Substitutions in a nanobody against a Burkholderiales glycerol acyltransferase

A glutamine just past the end of a strand marked our site on the target, a glycerol acyltransferase from Burkholderiales. The starting nanobody approached it with two loops, CDR2 resting against it and CDR3 pairing with its backbone. All the structures here were modelled, so take every effect on binding as a prediction.

The target sequence: MNDTILTCGAARGMLQRFAIRMLALAGWRVRYAGLPGPRGVVIVYPHTSNWDFIIGLLAKWAIGVKFRWLGKEALFSGASGLLLGPLLRAWGGEPVERGNSTGAIQRLAERIRDADGFWLALAPEGTRRYRDGWRSGFYHIALTAGVPLGMAAIDYRNKEVRLTEFAQLSGDIEQDLARVRSAYPQGMGLRPDCEAPVVWRSAEQEKDRQAGHPA

The starting binder: QVQLQESGGGLVQPGGSLRLSCAASGFTFSTSSMSWVRQAPGEGREWVSYINNHSDSIYYADSVKGRFTIARDNVKNTLYLLMDSLKSDDTAVYYCARAVAIFRGGFVSFEADVWGQGTQVTVSS

Computed backbone of the complex, before any changes:
């Protein structure tokens, strides 16, 4: 149970072995102990550089699970949709409705619940630049769908991508966030000064929530 | 204010059955994950069962698996524990709790932030 570092074992597919080897050449490892069920949400933190995408993609391939990710609807429609859409969907891309309305969250949560398997991966801070906190969309998606939240870390200090801890949320947002915070020590990003603190965003977001605006 | 009120405990002979209820108020029950925890005399608290908001993620302690059933009614804001084939080892105060389930490797653990007052279950011949 304790040694969860992925290696190039005989049971792994070719893409998995390639990704593990490419990461190892760069000095990186992936720590992963399996999923707690067929459906869930994974947050990936921190995001401080464009290298996070490359490391994340290789880690995704190394794990060998199809993680879905959200993309702008325009990427999947029109002329670009005809050329790129099938590729983006093959890599797990899902078109997303604009906004964080209660309806959009509910519909995404239902898509997750209704699927045979659906693991959504997303970044809670929303940017690679420093922000004053996290957006709450991921929390409401996971809570509404009733699925585990996975806490994946991209740790540049130790050159490790970790996905070893998941939580089935309690419904108390402050206590649930404190749990998430404990999984993410500060200073892991390539640009630690760009890491968003693990707190909800500013008083303006608090006012919007109190006034009945969706997150 | 957030409250959890257990009921349905009592004295029962070995092999008997009981149904515990937990009425919830002061929070949105339908989006919360819930758990039953018991505490036998002179012992620490032992997790018994867990259920998520949609009743599609349910866990039991090995000591009660196959004998106990957790259920919830999100319309009535009520959590249930149906206990069958009771043993003397099941004698304890049973608490309703709002809880998070944490999965780490092959282990699951639970943490609770709201507790009920408990209901006594006594199994004796």

Residues are numbered sequentially along each chain, not by an antibody scheme.

1. We begin in CDR3 with A99I, at an alanine that only grazed the target's Ser170. Once it was introduced, the predicted interaction weakened sharply. No reliable binding arrangement emerged, perhaps because there was little room for a branched side chain.

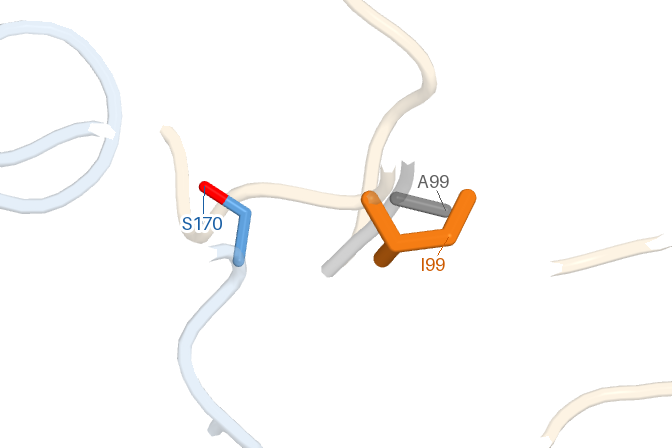
A99I near target Ser170, with the old side chain gray, the new one orange and the target blue. Here and below, any dashes link polar atoms that lie close in one sampled model; only those that persist from model to model count as bonds in the text.

2. Next came T31L in CDR1, with R104Y and A112Y in CDR3. Thr31 had rested on target Leu143, Arg104 had formed a salt bridge with target Glu165, and Ala112 had no lasting contact. With these substitutions, the modelled association deteriorated severely. The binder's placement became uncertain, and losing the charge pair was one possible cause.

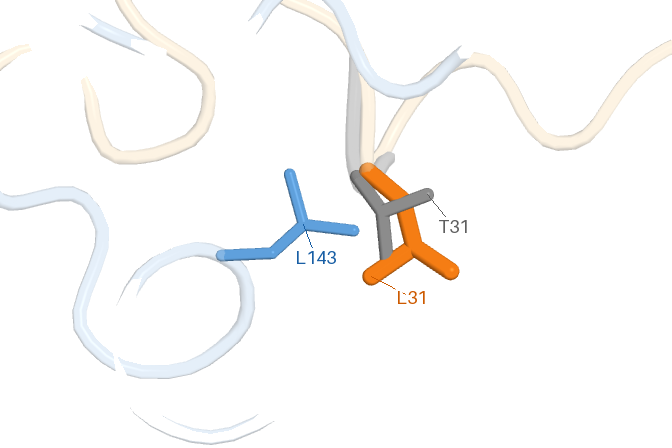
T31L beside target Leu143.

3. I102L, F103R and R104G changed three consecutive CDR3 residues. Ile102 had touched the target's Glu165 and Arg179, Phe103 its Pro36 and Phe166, and Arg104 its Glu165. This variant was predicted to be a far weaker binder than the starting design. It found no convincing position, plausibly because aromatic packing and a salt bridge went together.

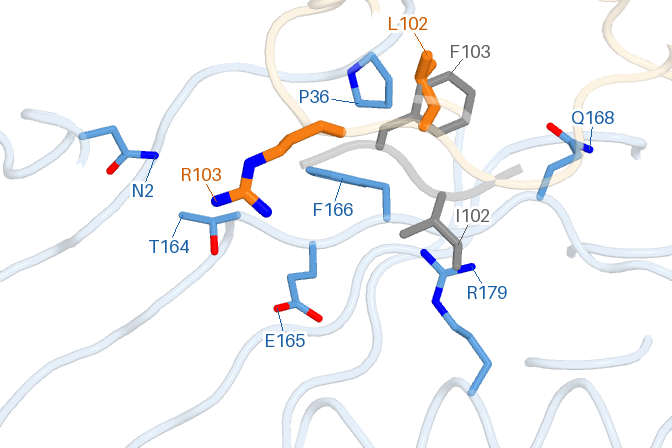
F103R and I102L near target Pro36, Glu165, Phe166 and Arg179.

4. S33M, N53T and I102L spanned all three loops. Ser33 had hydrogen-bonded to the target backbone at Leu169 and Ser170, and Asn53 at Leu143, while Ile102 lay against target Glu165 and Arg179. In the model, the binder held the target much less firmly. Methionine may have crowded the backbone, but there was no dependable structure to check.

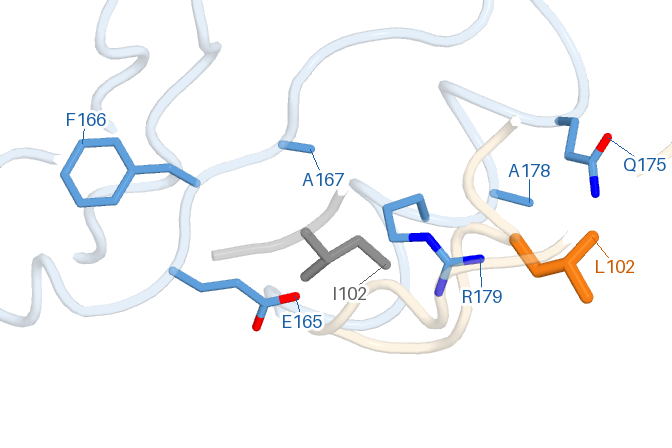
I102L near target Glu165, Ala167 and Arg179.

5. S32E in CDR1 came with R98G, F103I and R104A in CDR3. Ser32 had brushed target Ser170 and Gly171, the arginines had paired with target Asp172 and Glu165, and Phe103 had met target Pro36 and Phe166. Computed binding strength was far lower than for the best design so far. The complex was poorly defined; removing two positive charges and adding a negative one probably suited this acidic patch badly.

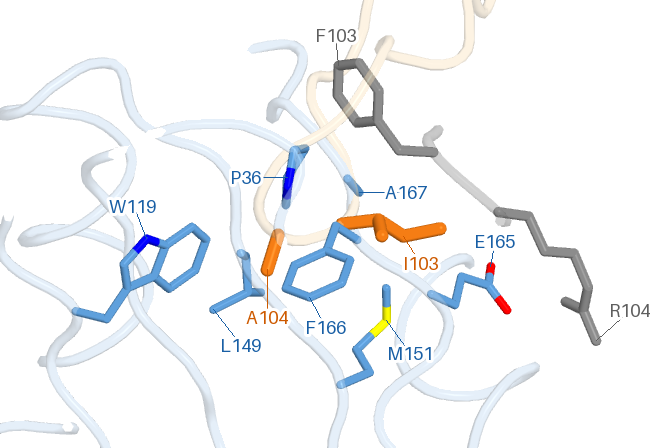
F103I and R104A near target Pro36, Glu165 and Phe166.

6. S32Y alone replaced that same serine at the edge of target Ser170 and Gly171. Once it was introduced, the predicted interaction weakened. The new contacts could not be trusted, though the ring may have been too large to sit beside this target loop.

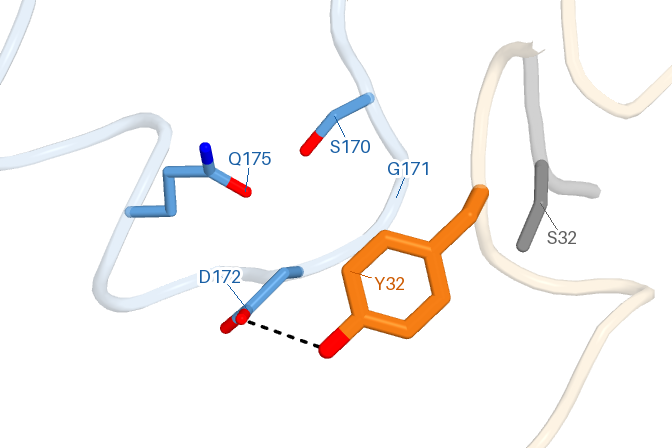
S32Y near target Ser170, Gly171 and Asp172.

7. S32M changed that serine again, alongside Y50R in CDR2 and V100Y in CDR3. Tyr50 had leaned on target Gln168, and Val100 on target Leu169. The modelled association deteriorated greatly, leaving no clear binding mode. Added bulk along one target loop was a plausible cause, and the starting design remained our reference.

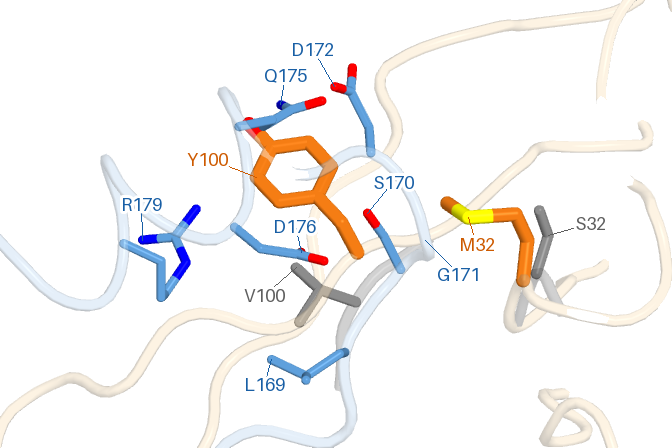
V100Y and S32M near target Leu169, Ser170 and Gln175.

8. A101V enlarged a CDR3 alanine whose backbone bonded to that of target Gln168. This variant was predicted to be a stronger binder, and it was carried forward. The backbone bond persisted, and the binder's Tyr50 and Ser57 gained hydrogen bonds to Gln168, although some packing elsewhere was lost. Valine added no contact itself, so it may have helped by favoring an extended backbone, as beta-branched residues do.

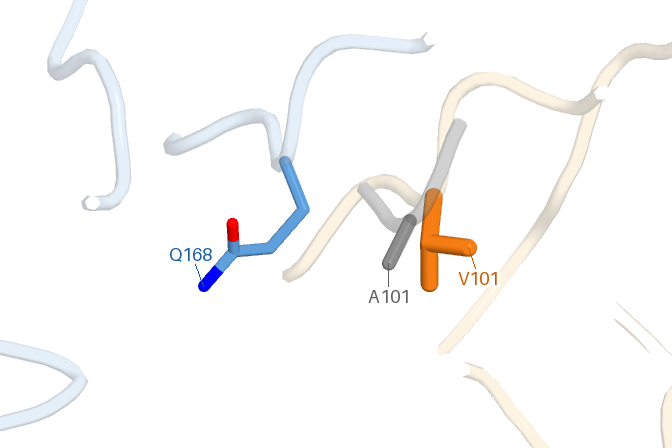
A101V beside target Gln168.

9. N53Q and H54Y in CDR2 came with I102L. Asn53 and His54 had bonded to the target backbone at Leu143 and Thr144, with His54 also touching target Arg113; Ile102 had touched target Glu165, Ala167 and Arg179. The binder was predicted to hold the target more firmly, and all three were kept. Both hydrogen bonds survived, Tyr54 additionally covered target Ala145 and Gly146, and Leu102 exchanged target Glu165 for Met151. Broader packing probably helped, though no substitution could be credited alone.

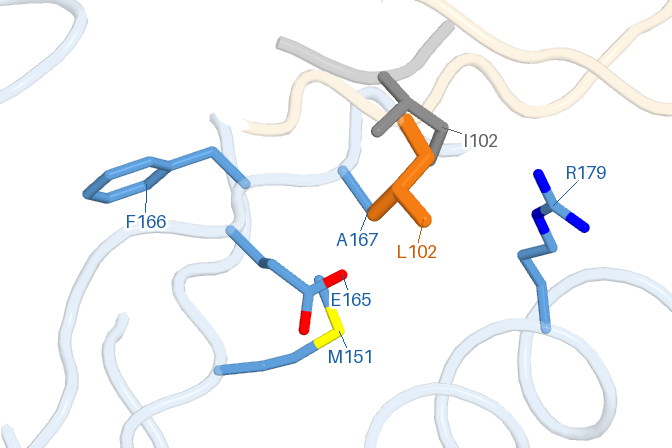
I102L near target Met151, Ala167 and Arg179.

10. Q53L was combined with G106R, F110L and E111D in CDR3. Gln53 had bonded to target Leu143, Gly106 had skimmed target Met1, Phe110 had no regular partner, and Glu111 had contacted target Gln175. Predicted binding strength fell far below that of the best design so far. No credible complex resulted; leucine's inability to make a side-chain hydrogen bond was one candidate explanation.

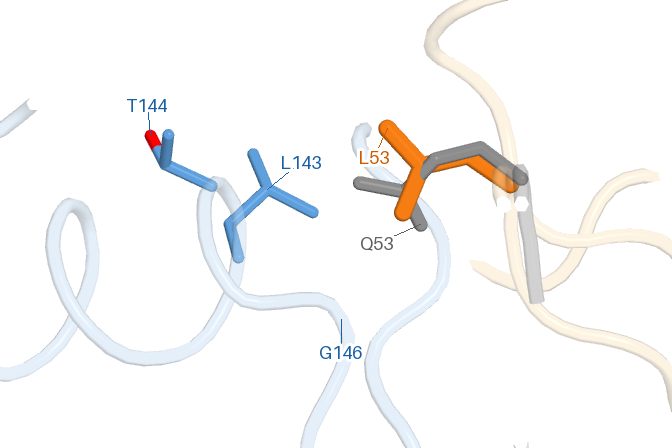
Q53L near target Leu143, Thr144 and Gly146.

11. Then came Y54F, R98A and S109D. Tyr54 had lain against target Arg113 and bonded to the backbone of target Thr144; in CDR3, Arg98 had touched target Ser170 and Ser109 had bonded to target Arg179. Once these were introduced, the computed interaction weakened drastically. With the geometry unresolved, the missing tyrosine hydroxyl could not be separated from the shift toward negative charge.

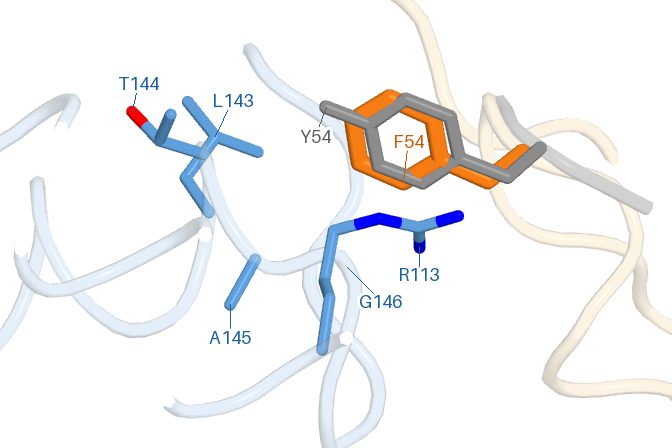
Y54F near target Arg113, Thr144 and Ala145.

12. V100G, G106L and S109I all lay in CDR3. Val100 had rested against the target's Gln175 and Arg179, Gly106 had just reached its Met1, and Ser109 had bonded to its Arg179. The predicted association deteriorated steeply, with no settled orientation. Giving up both valine's packing and serine's hydroxyl may have been responsible.

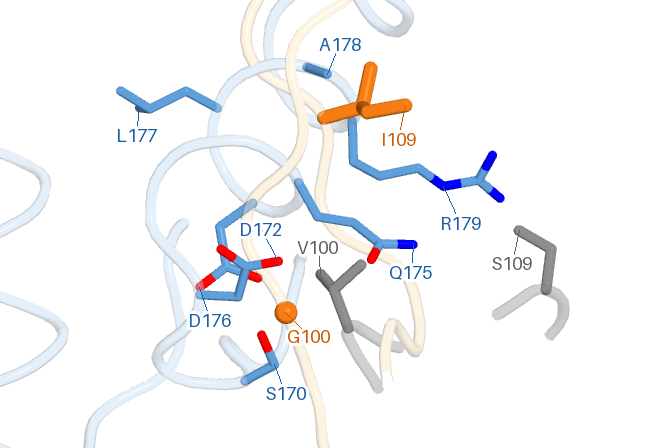
V100G and S109I near target Gln175 and Arg179.

13. S32N, S33G, S55G and G105N reached across the three loops. Ser32 had brushed target Ser170, Ser33 had bonded to target Leu169 and Ser170, Ser55 had no stable contact, and Gly105 had grazed target Met1 and Thr164. This variant was a stronger predicted binder and became the best design so far. Asn105 paired backbone to backbone with Thr164, and binder Tyr50 regained a bond to target Gln168. Asn32 stayed peripheral, and neither new glycine made steady contact. Longer backbone pairing may have outweighed the loss of Ser33's bonds.

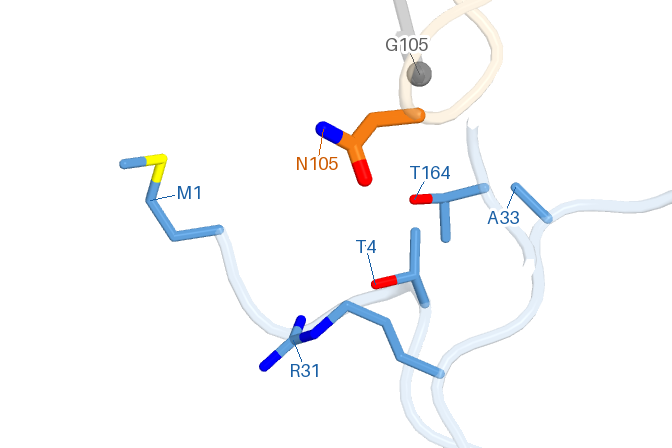
G105N near target Thr4, Arg31 and Thr164.

14. Y59M in CDR2 accompanied V100L and L102D. Tyr59 had touched the target's Pro36 and bonded to its Gln168, Val100 had met its Gln168 and Ser170, and Leu102 its Ala167. In the model, the binder held the target less firmly. Met59 and Leu100 preserved the packing, but the tyrosine's bond vanished. Asp102 formed a salt bridge with target Arg179 while binder Glu111 lost its own, suggesting that the new charge merely replaced an existing pair at the cost of nonpolar contact.

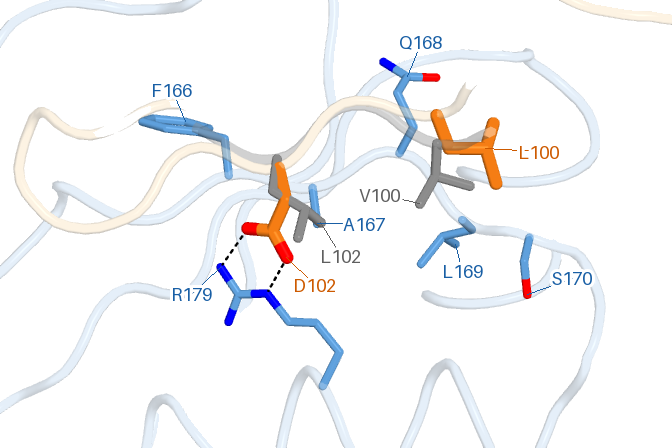
V100L and L102D near target Ala167, Gln168 and Arg179.

15. E111D alone shortened the CDR3 glutamate that paired with target Arg179. Computed binding strength was lower than for the best design so far. Asp111 scarcely reached target Gln175 and Arg179, and binder Asp113 sat close to the like-charged target Asp172. The salt bridge apparently needed glutamate's extra methylene.

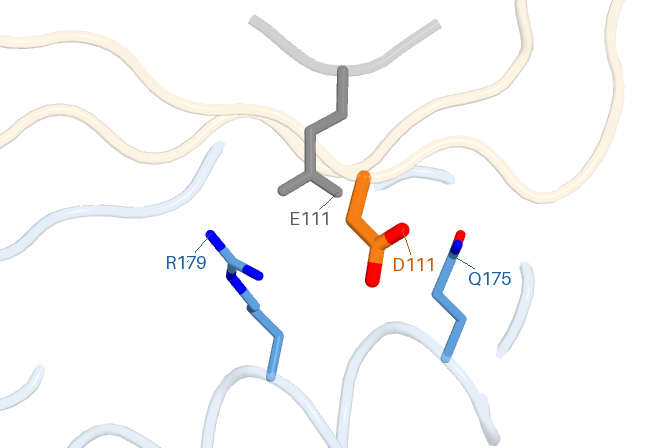
E111D near target Gln175 and Arg179.

16. N105D put an acid in place of the CDR3 asparagine whose backbone paired with target Thr164. Once it was introduced, the predicted interaction weakened. Asp105 still hydrogen-bonded to Thr164, but the backbone pairing was gone, and the replacement bond was probably a poorer anchor.

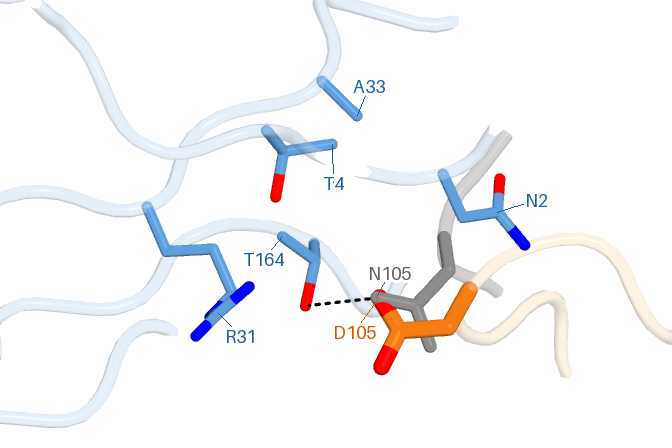
N105D near target Arg31, Ala33 and Thr164.

17. Y50S, V101Q and N105S changed three hydrogen-bonding residues. Tyr50 and the backbone of Val101 had held target Gln168, and Asn105 had held target Thr164. The modelled association deteriorated badly. No trustworthy contacts emerged, though disturbing two partners of Gln168 at once could have contributed.

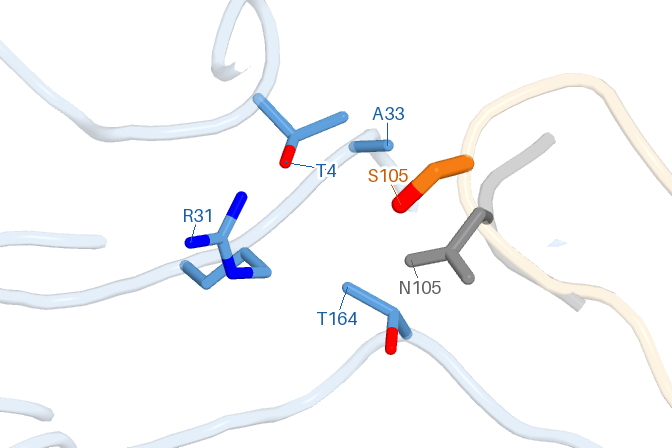
N105S near target Thr4, Arg31 and Thr164.

18. F103H replaced the CDR3 phenylalanine that nestled against target Pro36 and Phe166 and paired with the latter's backbone. This variant was predicted to be a much weaker binder, and it could not be placed with confidence. A smaller, more polar ring presumably matched that hydrophobic patch poorly.

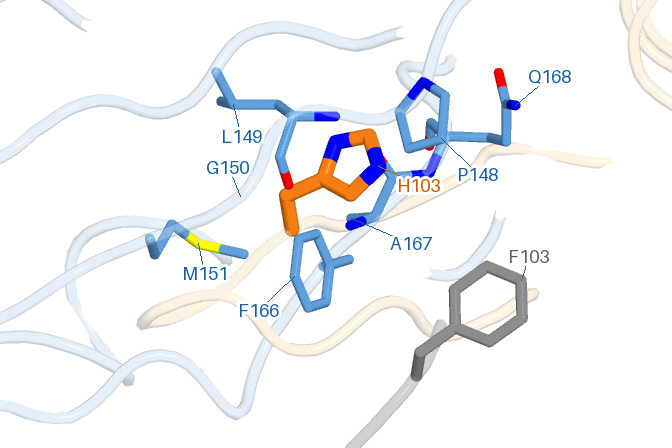
F103H near target Pro148, Met151 and Phe166.

The best design overall was variant 13, carrying S32N, S33G, N53Q, H54Y, S55G, A101V, I102L and G105N. It had a confidently modelled interface and was predicted to bind far better than the start.

Its sequence: QVQLQESGGGLVQPGGSLRLSCAASGFTFSTNGMSWVRQAPGEGREWVSYINQYGDSIYYADSVKGRFTIARDNVKNTLYLLMDSLKSDDTAVYYCARAVVLFRNGFVSFEADVWGQGTQVTVSS

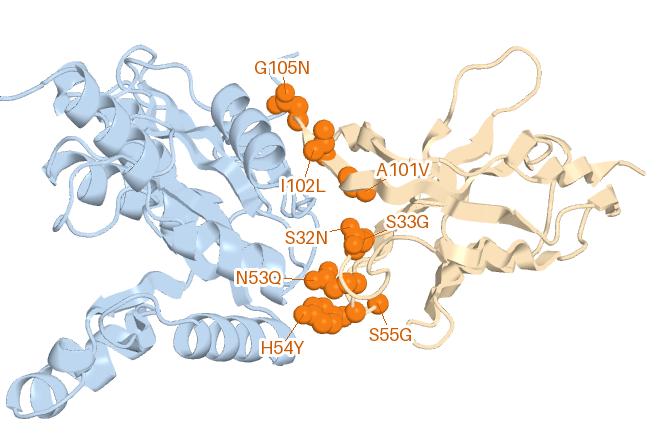
The final complex, with the target pale blue, the binder pale orange and the substituted side chains as orange spheres.

So what did this target want? The predictions favored a CDR3 running along its strand, with binder residues 101, 103 and 105 pairing with the backbone of target Gln168, Phe166 and Thr164. Single substitutions supported valine over alanine at 101, phenylalanine over histidine at 103, neutral asparagine over aspartate at 105, and a glutamate at 111 long enough to reach target Arg179.

Less directly, they favored nonpolar side chains at binder positions 100 and 102, and Arg104 opposite target Glu165. In CDR2, the preferred model had Tyr50 and Tyr59 bonding to target Gln168, Asn52, Gln53 and Tyr54 bonding to the target backbone from Leu143 to Gly146, and Asp56 pairing with target Arg113. The predictions argued against bulky side chains at binder positions 32 and 99, against a polar residue at 103, and against trading established packing or backbone pairing for a new charge.